Student: A tryptophan in a loop near the start of the chain stands out at this site. The target is 50S ribosomal protein L17 from an unclassified Candidatus Bipolaricaulota bacterium: MDHKTKGWNLAKSSHQKQIVANLVKGLIKNGKVDTTVAKAKEASRFADRMVTLAKKGDESARRRSFSFLNDKEAVTTLFENLGERYEDRQGGYTRVLRLPPRKGDGAEMARLTFVENQ

The starting binder is a nanobody: QVQLVESGGGSVQAGGSLRLSCAASGQDLDFLIRGWFRQAPGKEREGVAALNVDDGGTYYADSVKGRFTVSLDNAKNTVYLQMNSLKPEDTALYYCAAVINVKRPKVEEKDIDYWGQGTQVTVSA

Here is the predicted structure of the unmutated complex.
């Protein structure tokens, strides 16, 4: 029996959000992912957020990351490697590099990578 | 001490637009959910719009869907409510609100960890 809420109901329902989560997973596991420019920019925002959680490093942050990534290996890599890697950096952990248009449909393509932390 | 400070309220004619801002300051500003409630005269406070910071999921009340947009500027720790096509029934005191963490999609007032003081929006016919 459903009741009308006076608050907020944020039920997750989008296949496109699942696509973005998979791109972020691939980025974490492989260091790069190639996709359309639009998807790379969207995935960049969420990847930066995941690194922010990894820098916080507590169990609450780890659970939030797992809720989004749903992949133990990706969360382990995120918290054990990337959080420390960017400890001294404040945002901007990923970079979107333009690639040649995709053959066939001419889609604008990009490579999403983690920035080098000098 | 976390503080949420709303701005951007005011008076506008029906059909107009306003953008509310809610700047967060303090320590531990990694909220899971940020959003807006409102309370019209003589009515109970109600959820208007919200954004899950981790996955981008949103909520909009049926009465504002298609007219209001919630967004976040993470660099400024500021959430916005863009209100278009305003109607007199949108007249209310608007509160920003934040949740540190919650494990269910339904967020009630009791789950809110921080509230702003509210900003008045008045829409005249």
């Amino acid at each position: 029996m459903d009741h009308k809420t006076k608050g907020w109901n944020l039920a997750k329902s989008s296949h496109q959000k699942q696509i973005v989560a998979n791109l972020v997973k691939g980025l974490i596991k492989n260091g790069k992912v190639d996709t359309t420019v639009a998807k790379a920019k969207e995935a960049s925002r969420f990847a930066d957020r995941m690194v922010t959680l990894a820098k916080k490093g507590d169990e609450s942050a780890r659970r939030r990351s797992f809720s989004f990534l749903n992949d133990k290996e990706a969360v382990t890599t995120l918290f054990e490697n990337l959080g420390e890697r960017y400890e001294d950096r404040q945002g901007g952990y990923t970079r979107v590099l333009r690639l040649p248009p995709r053959k066939g449909d001419g889609a604008e393509m990009a490579r999403l990578t983690f920035v080098e932390n000098q | 001490q976390v503080q949420l400070v709303e701005s951007g309220g005011g008076s506008v004619q029906a059909g107009g637009s306003l953008r509310l801002s809610c700047a967060a300051s303090g320590q531990d500003l990694d909220f899971l959910i940020r959003g807006w409630f409102r309370q019209a005269p003589g009515k109970e406070r109600e959820g208007v719009a919200a954004l899950n910071v981790d996955d981008g999921g949103t909520y909009y009340a049926d009465s504002v869907k298609g007219r209001f947009t919630v967004s976040l500027d993470n660099a400024k720790n500021t959430v916005y409510l863009q209100m278009n096509s305003l109607k007199p029934e949108d007249t209310a005191l608007y509160y920003c609100a934040a949740v540190i963490n919650v494990k269910r999609p339904k967020v009630e007032e009791k789950d809110i960890d921080y509230w702003g003081q509210g900003t008045q929006v008045t829409v005249s016919a």

Tutor: That is the target's Trp8, counting sequentially along each chain rather than by antibody numbering. The nanobody's Ile33, Phe37, Ala50, Tyr59, Ala97, Val107 and Ile112 surround it. Nearby target helices carry Arg49, Arg63 and Arg64. All structures and binding effects here are computed, not measured. Each variant mutates the incumbent, the best nanobody so far.

Student: Binder Asp54 forms a salt bridge with target Arg64, Ile100 grazes that arginine, and Val107 lies against Trp8. Do aspartate 54 to serine, isoleucine 100 to leucine and valine 107 to leucine weaken or strengthen the predicted grip?

Tutor: They greatly weaken the predicted grip, leaving no reliable pose. Losing a charge pair or crowding Trp8 could be responsible.

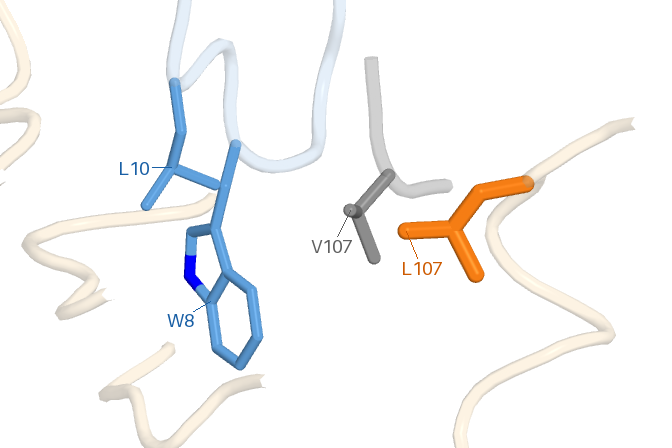
Valine 107 to leucine, overlaid on the earlier pose near Trp8 and Leu10, with the old side chain gray, the new orange and target residues blue. Here and below, any dashes link polar atoms that lie close in one sampled model; the description keeps to bonds found in a majority of the models.

Student: Binder Asp30 and Pro105 make backbone hydrogen bonds with target Arg64 and Leu10, and Ala50 touches Trp8 and Leu10. Do aspartate 30 to tyrosine, alanine 50 to histidine and proline 105 to alanine strengthen the modelled hold?

Tutor: No, predicted binding gets weaker, and the placement is uncertain. Histidine may be too bulky beside Trp8, but the three effects are inseparable.

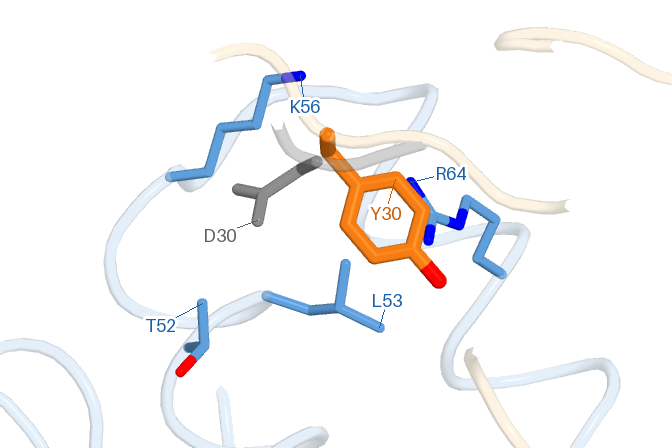
Aspartate 30 to tyrosine, overlaid on the earlier pose near Thr52, Leu53, Lys56 and Arg64.

Student: Leu32 in CDR1 rests on target Arg64. Before I order leucine 32 to glutamate, does it hurt predicted binding?

Tutor: No, it is predicted to help, and this becomes the incumbent. Glu32 forms salt bridges with target Arg63 and Arg64, while binder Asp54 gains one with Arg49. An acid probably suits this positive surface better than a hydrocarbon.

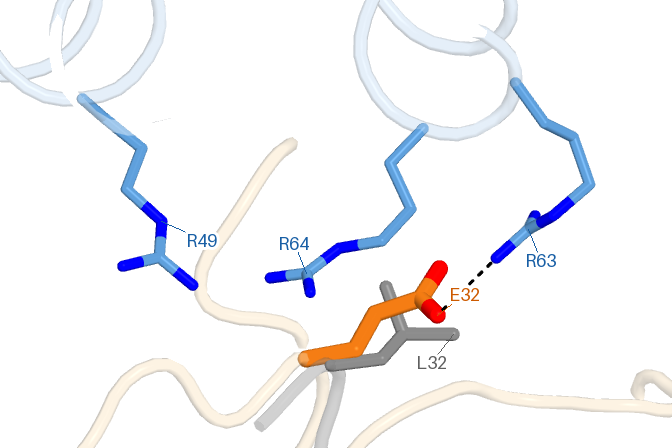
Leucine 32 to glutamate, with Arg49, Arg63 and Arg64.

Student: Val99 in CDR3 only brushes target Trp8. Is the valine 99 to tryptophan variant expected to bind less well?

Tutor: Yes, much weaker binding is expected, with no dependable pose. There may be no room for a second large ring.

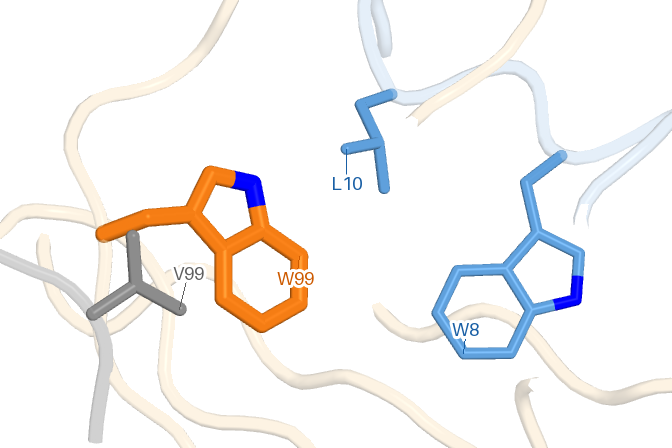
Valine 99 to tryptophan, with Trp8 and Leu10.

Student: Asn52 in CDR2 grazes target Leu10. Does asparagine 52 to valine weaken or strengthen the computed grip?

Tutor: It sharply weakens the predicted grip, and no clear pose emerges. So slight a contact doesn't explain that; perhaps asparagine shapes the loop.

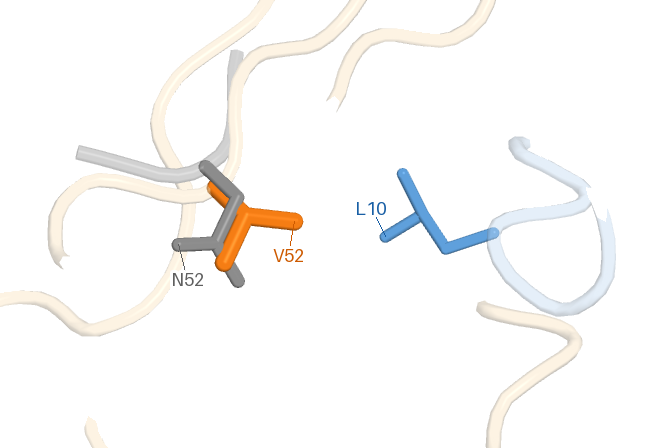
Asparagine 52 to valine, with Leu10.

Student: Binder Leu51 has no lasting target contact. Does leucine 51 to asparagine strengthen the modelled hold?

Tutor: No, predicted binding gets far weaker, without a trustworthy pose. A polar residue here may disturb the nanobody's own packing.

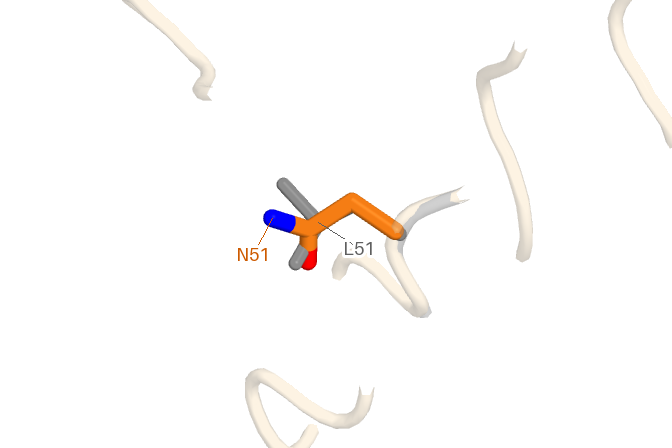
Leucine 51 to asparagine, overlaid on the earlier pose, with no target residue close enough to draw.

Student: Asn101 in CDR3 lightly touches target Ser60, Arg63 and Arg64. Does asparagine 101 to arginine hurt?

Tutor: Yes, predicted binding suffers badly. The pose shifts, Arg101 just reaches target Lys41, and binder Asp30 and Asp54 lose salt bridges with Arg49. Repulsion from the target's arginines is a likely cause.

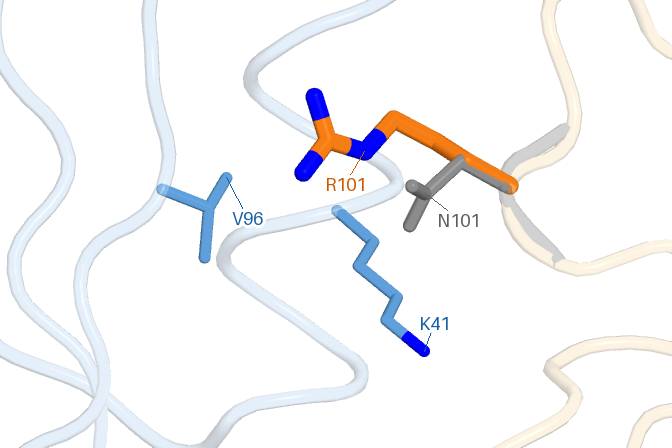
Asparagine 101 to arginine near Lys41 and Val96, with the old binder overlaid on the new pose.

Student: Binder Gly35 grazes target Trp8, Asp55 lies on Phe68, and Gly56 brushes Lys17 and Phe46. With glycine 35 to aspartate, aspartate 55 to proline and glycine 56 to alanine, is the variant predicted to bind less well?

Tutor: Yes, much weaker binding is predicted, and no pose is convincing. Charge beside Trp8 or a stiffened CDR2 could each be the cause.

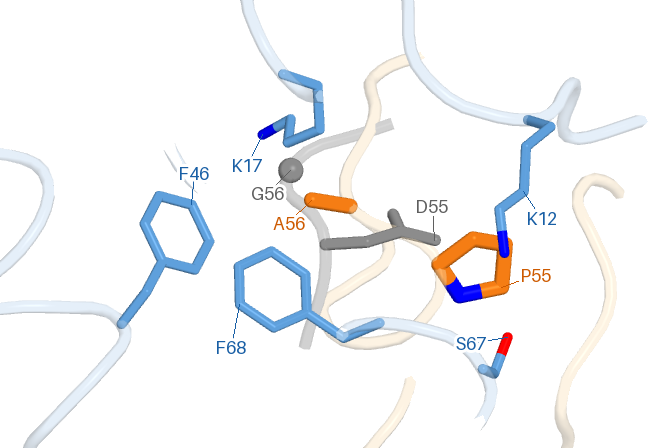
Aspartate 55 to proline and glycine 56 to alanine, overlaid on the earlier pose near Lys17, Phe46 and Phe68.

Student: Binder Lys103, originally near target Arg63, has no steady partner. Which way does lysine 103 to aspartate move the computed grip?

Tutor: It strengthens the predicted grip and is carried forward. Asp103 rests on target Ser67, binder Gln27 gains a hydrogen bond to Gln90, and binder Asp54 meets Phe46. Reversing the charge probably suits the basic surroundings.

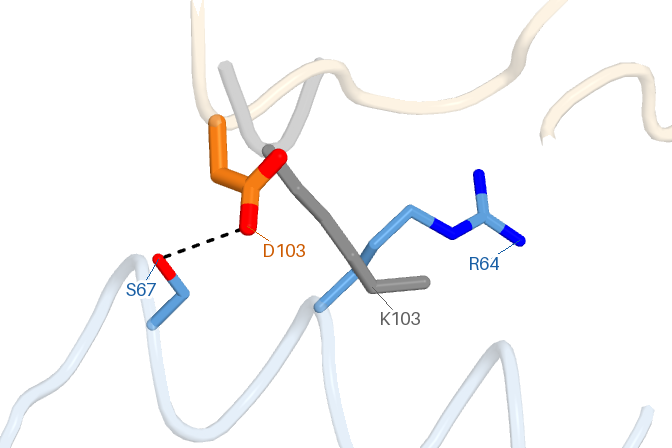
Lysine 103 to aspartate near Arg64 and Ser67, with the old binder overlaid on the new pose.

Student: Binder Lys106 skims target Thr5, Trp8 and Asn9. Does lysine 106 to asparagine strengthen the modelled hold?

Tutor: No, predicted binding stays roughly level, so the incumbent stands. Asparagine still skims Trp8 and Asn9. Charge seems to matter little beside these uncharged residues.

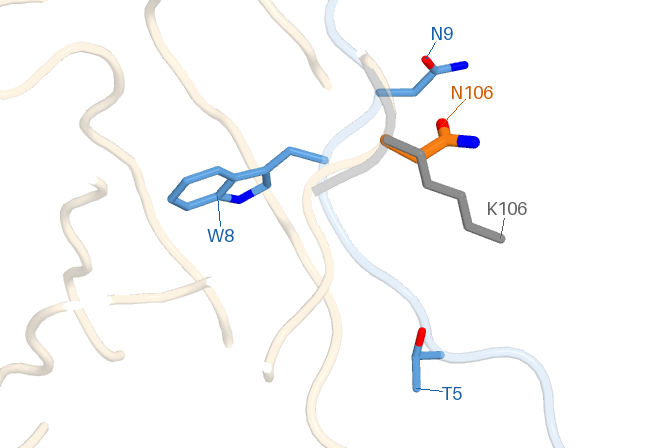
Lysine 106 to asparagine, with Thr5, Trp8 and Asn9.

Student: In the current model, binder Glu32 pairs with target Lys17 and lies against Phe46 and Arg49. Binder Ala50 and Ala97 touch Trp8. Do glutamate 32 to valine, alanine 50 to isoleucine and alanine 97 to valine hurt?

Tutor: Yes, predicted binding suffers heavily, with no reliable placement. Losing the acid, crowding Trp8, or both could explain it.

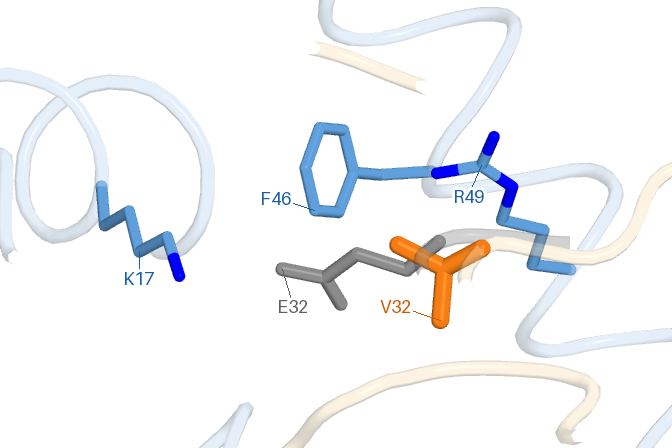
Glutamate 32 to valine, with Lys17, Phe46 and Arg49.

Student: Binder Ile100 now sits against target Arg49, Thr52, Leu53 and Lys56. Is the isoleucine 100 to valine variant expected to bind less well?

Tutor: Yes, weaker binding is expected. The shorter side chain loses Lys56, which may matter in this particular design.

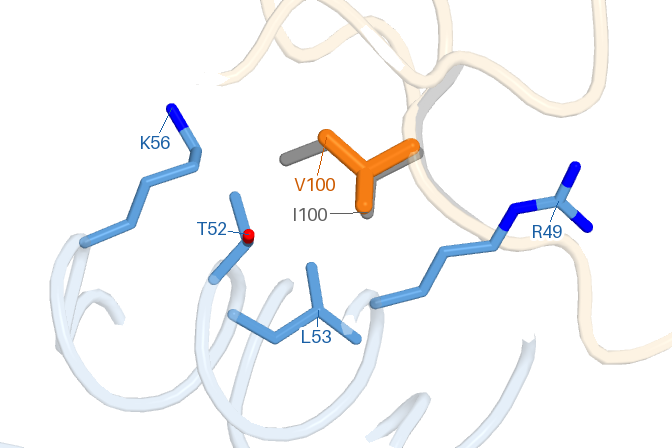
Isoleucine 100 to valine, with Arg49, Thr52, Leu53 and Lys56.

Student: Binder Asn101 now touches target Met50 and makes a backbone hydrogen bond with Arg64. Does asparagine 101 to methionine weaken or strengthen the computed grip?

Tutor: It strengthens the predicted grip, giving a new incumbent. Met101 keeps that bond and nestles among target Phe46, Met50, Leu53, Arg64 and Phe68. A flexible, uncharged chain probably fills this hydrophobic patch as neither asparagine nor arginine can.

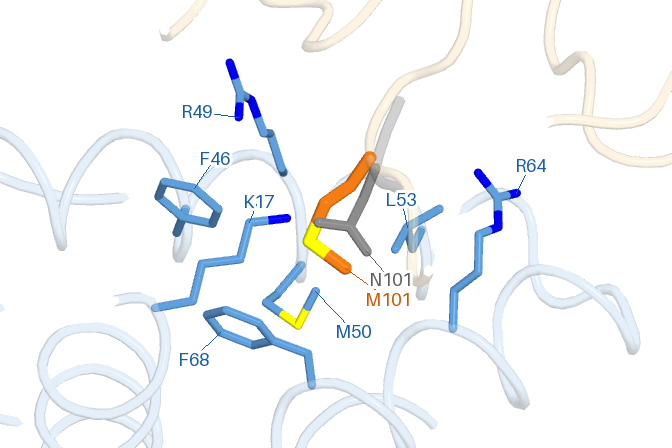
Asparagine 101 to methionine, with Phe46, Met50, Leu53, Arg64 and Phe68.

Student: Gln27 in CDR1 leans on target Gln90. Does glutamine 27 to serine strengthen the modelled hold?

Tutor: No, predicted binding hardly moves, and Gln27 stays. Serine adds a hydrogen bond to Gln90, while binder Asp103 loses Ser67. Either polar residue seems adequate.

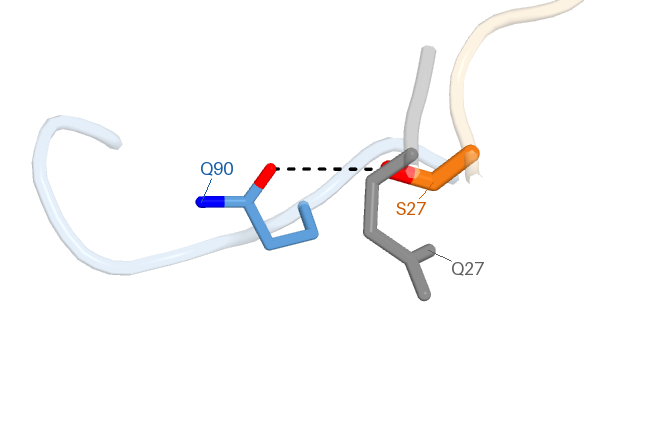
Glutamine 27 to serine, with Gln90.

Student: Binder Arg34, Gly57 and Val102 graze target Trp8, Leu10 and Lys17 respectively. Do arginine 34 to methionine, glycine 57 to threonine and valine 102 to aspartate hurt?

Tutor: No, they are predicted to help, and all three join the incumbent. Met34 and Thr57 remain light contacts, while Asp102 lies on target Arg64 and makes a backbone hydrogen bond with Lys12. A more negative binder may be the reason, but no single mutation can claim the credit.

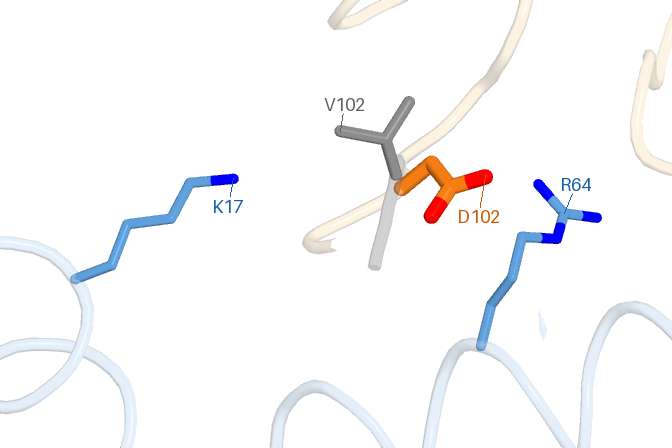
Valine 102 to aspartate, with Lys17 and Arg64.

Student: Binder Ile100 still touches target Arg49, Thr52, Leu53 and Lys56. Is the isoleucine 100 to leucine variant predicted to bind less well?

Tutor: No, comparable binding is predicted, and isoleucine stays. Leucine retains only Thr52 and Leu53, but new contacts, such as binder Met101 with Leu53, may compensate.

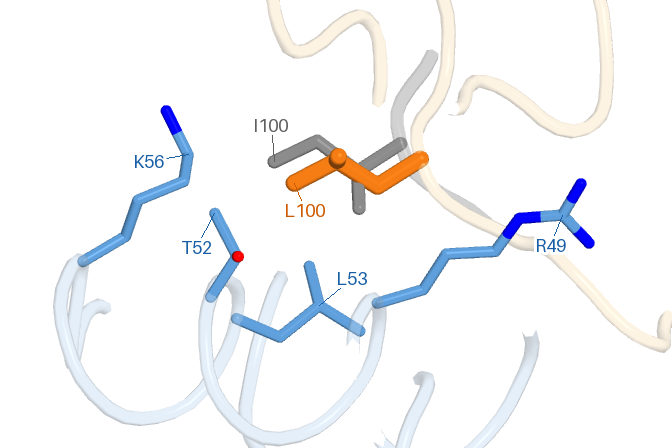
Isoleucine 100 to leucine, with Arg49, Thr52, Leu53 and Lys56.

Student: From those same contacts, does isoleucine 100 to valine weaken or strengthen this incumbent's computed grip?

Tutor: Neither, the predicted grip is essentially unchanged, so it isn't kept. Valine again loses Lys56, so that loss alone can't explain the earlier drop. Perhaps the mutations adopted since make this position more forgiving.

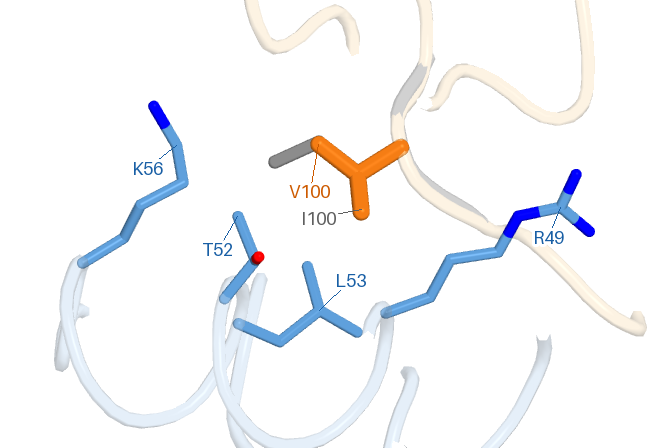
Isoleucine 100 to valine, with Arg49, Thr52, Leu53 and Lys56.

Student: Binder Phe31 grazes target Arg49, and Asp102 holds Lys12 and Arg64. Binder Asp111 bonds with Ser60 and Arg64 and forms a salt bridge with Arg63. Do phenylalanine 31 to tryptophan, aspartate 102 to threonine and aspartate 111 to alanine strengthen the modelled hold?

Tutor: No, predicted binding gets weaker. Trp31 gains a backbone hydrogen bond with Arg49, but Thr102 and Ala111 keep only glancing contacts. Removing two acids from this basic face is a plausible cause, though neither is isolated.

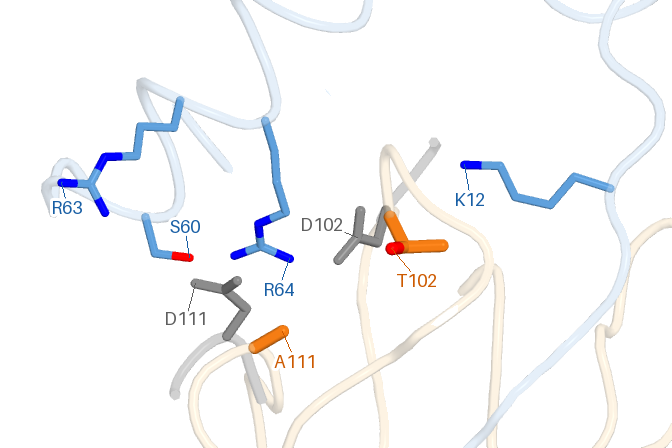
Aspartate 111 to alanine and aspartate 102 to threonine, with Lys12, Ser60, Arg63 and Arg64.

Student: Which design is best overall?

Tutor: The one carrying Glu32, Met34, Thr57, Met101, Asp102 and Asp103. It is predicted to bind far better than the start, with a confidently modelled interface: QVQLVESGGGSVQAGGSLRLSCAASGQDLDFEIMGWFRQAPGKEREGVAALNVDDGTTYYADSVKGRFTVSLDNAKNTVYLQMNSLKPEDTALYYCAAVIMDDRPKVEEKDIDYWGQGTQVTVSA

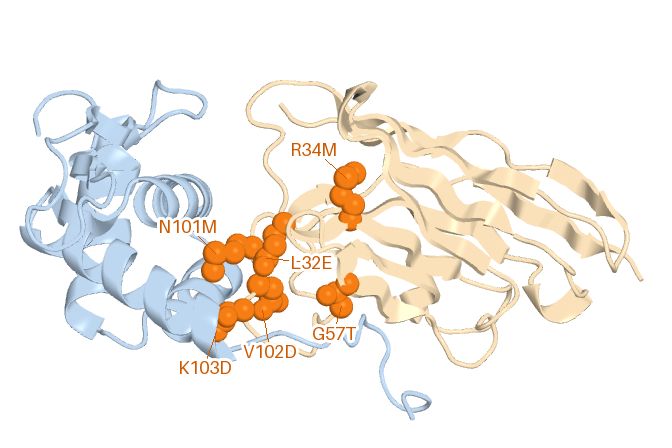
The final complex, with the target pale blue, the binder pale orange and side chains that differ from the start as orange spheres.

Student: So what does this target want?

Tutor: The predictions favor a snug pocket for target Trp8, lined by binder Ile33, Phe37, Tyr59, Val107, Ile112 and the small Ala50 and Ala97. Binder Gly47, Pro105 and Val107 also grip that loop backbone to backbone, and Glu44 pairs with its Lys6.

On the helices, they favor methionine at binder position 101 against target Phe46, Met50 and Phe68, with an aliphatic residue at 100. Acids surround these: binder Glu32 and Asp103 face Lys17, Asp30 and Asp54 face Arg49, Asp111 faces Arg63, and Asp113 faces Lys56 and Arg64. Individual pairings shift between models, so overall charge matching is the safer lesson.

They disfavor positive charge at binder positions 101 and 103, tryptophan at 99, asparagine at 51 and valine at 52, even though those last positions make little or no contact with the target.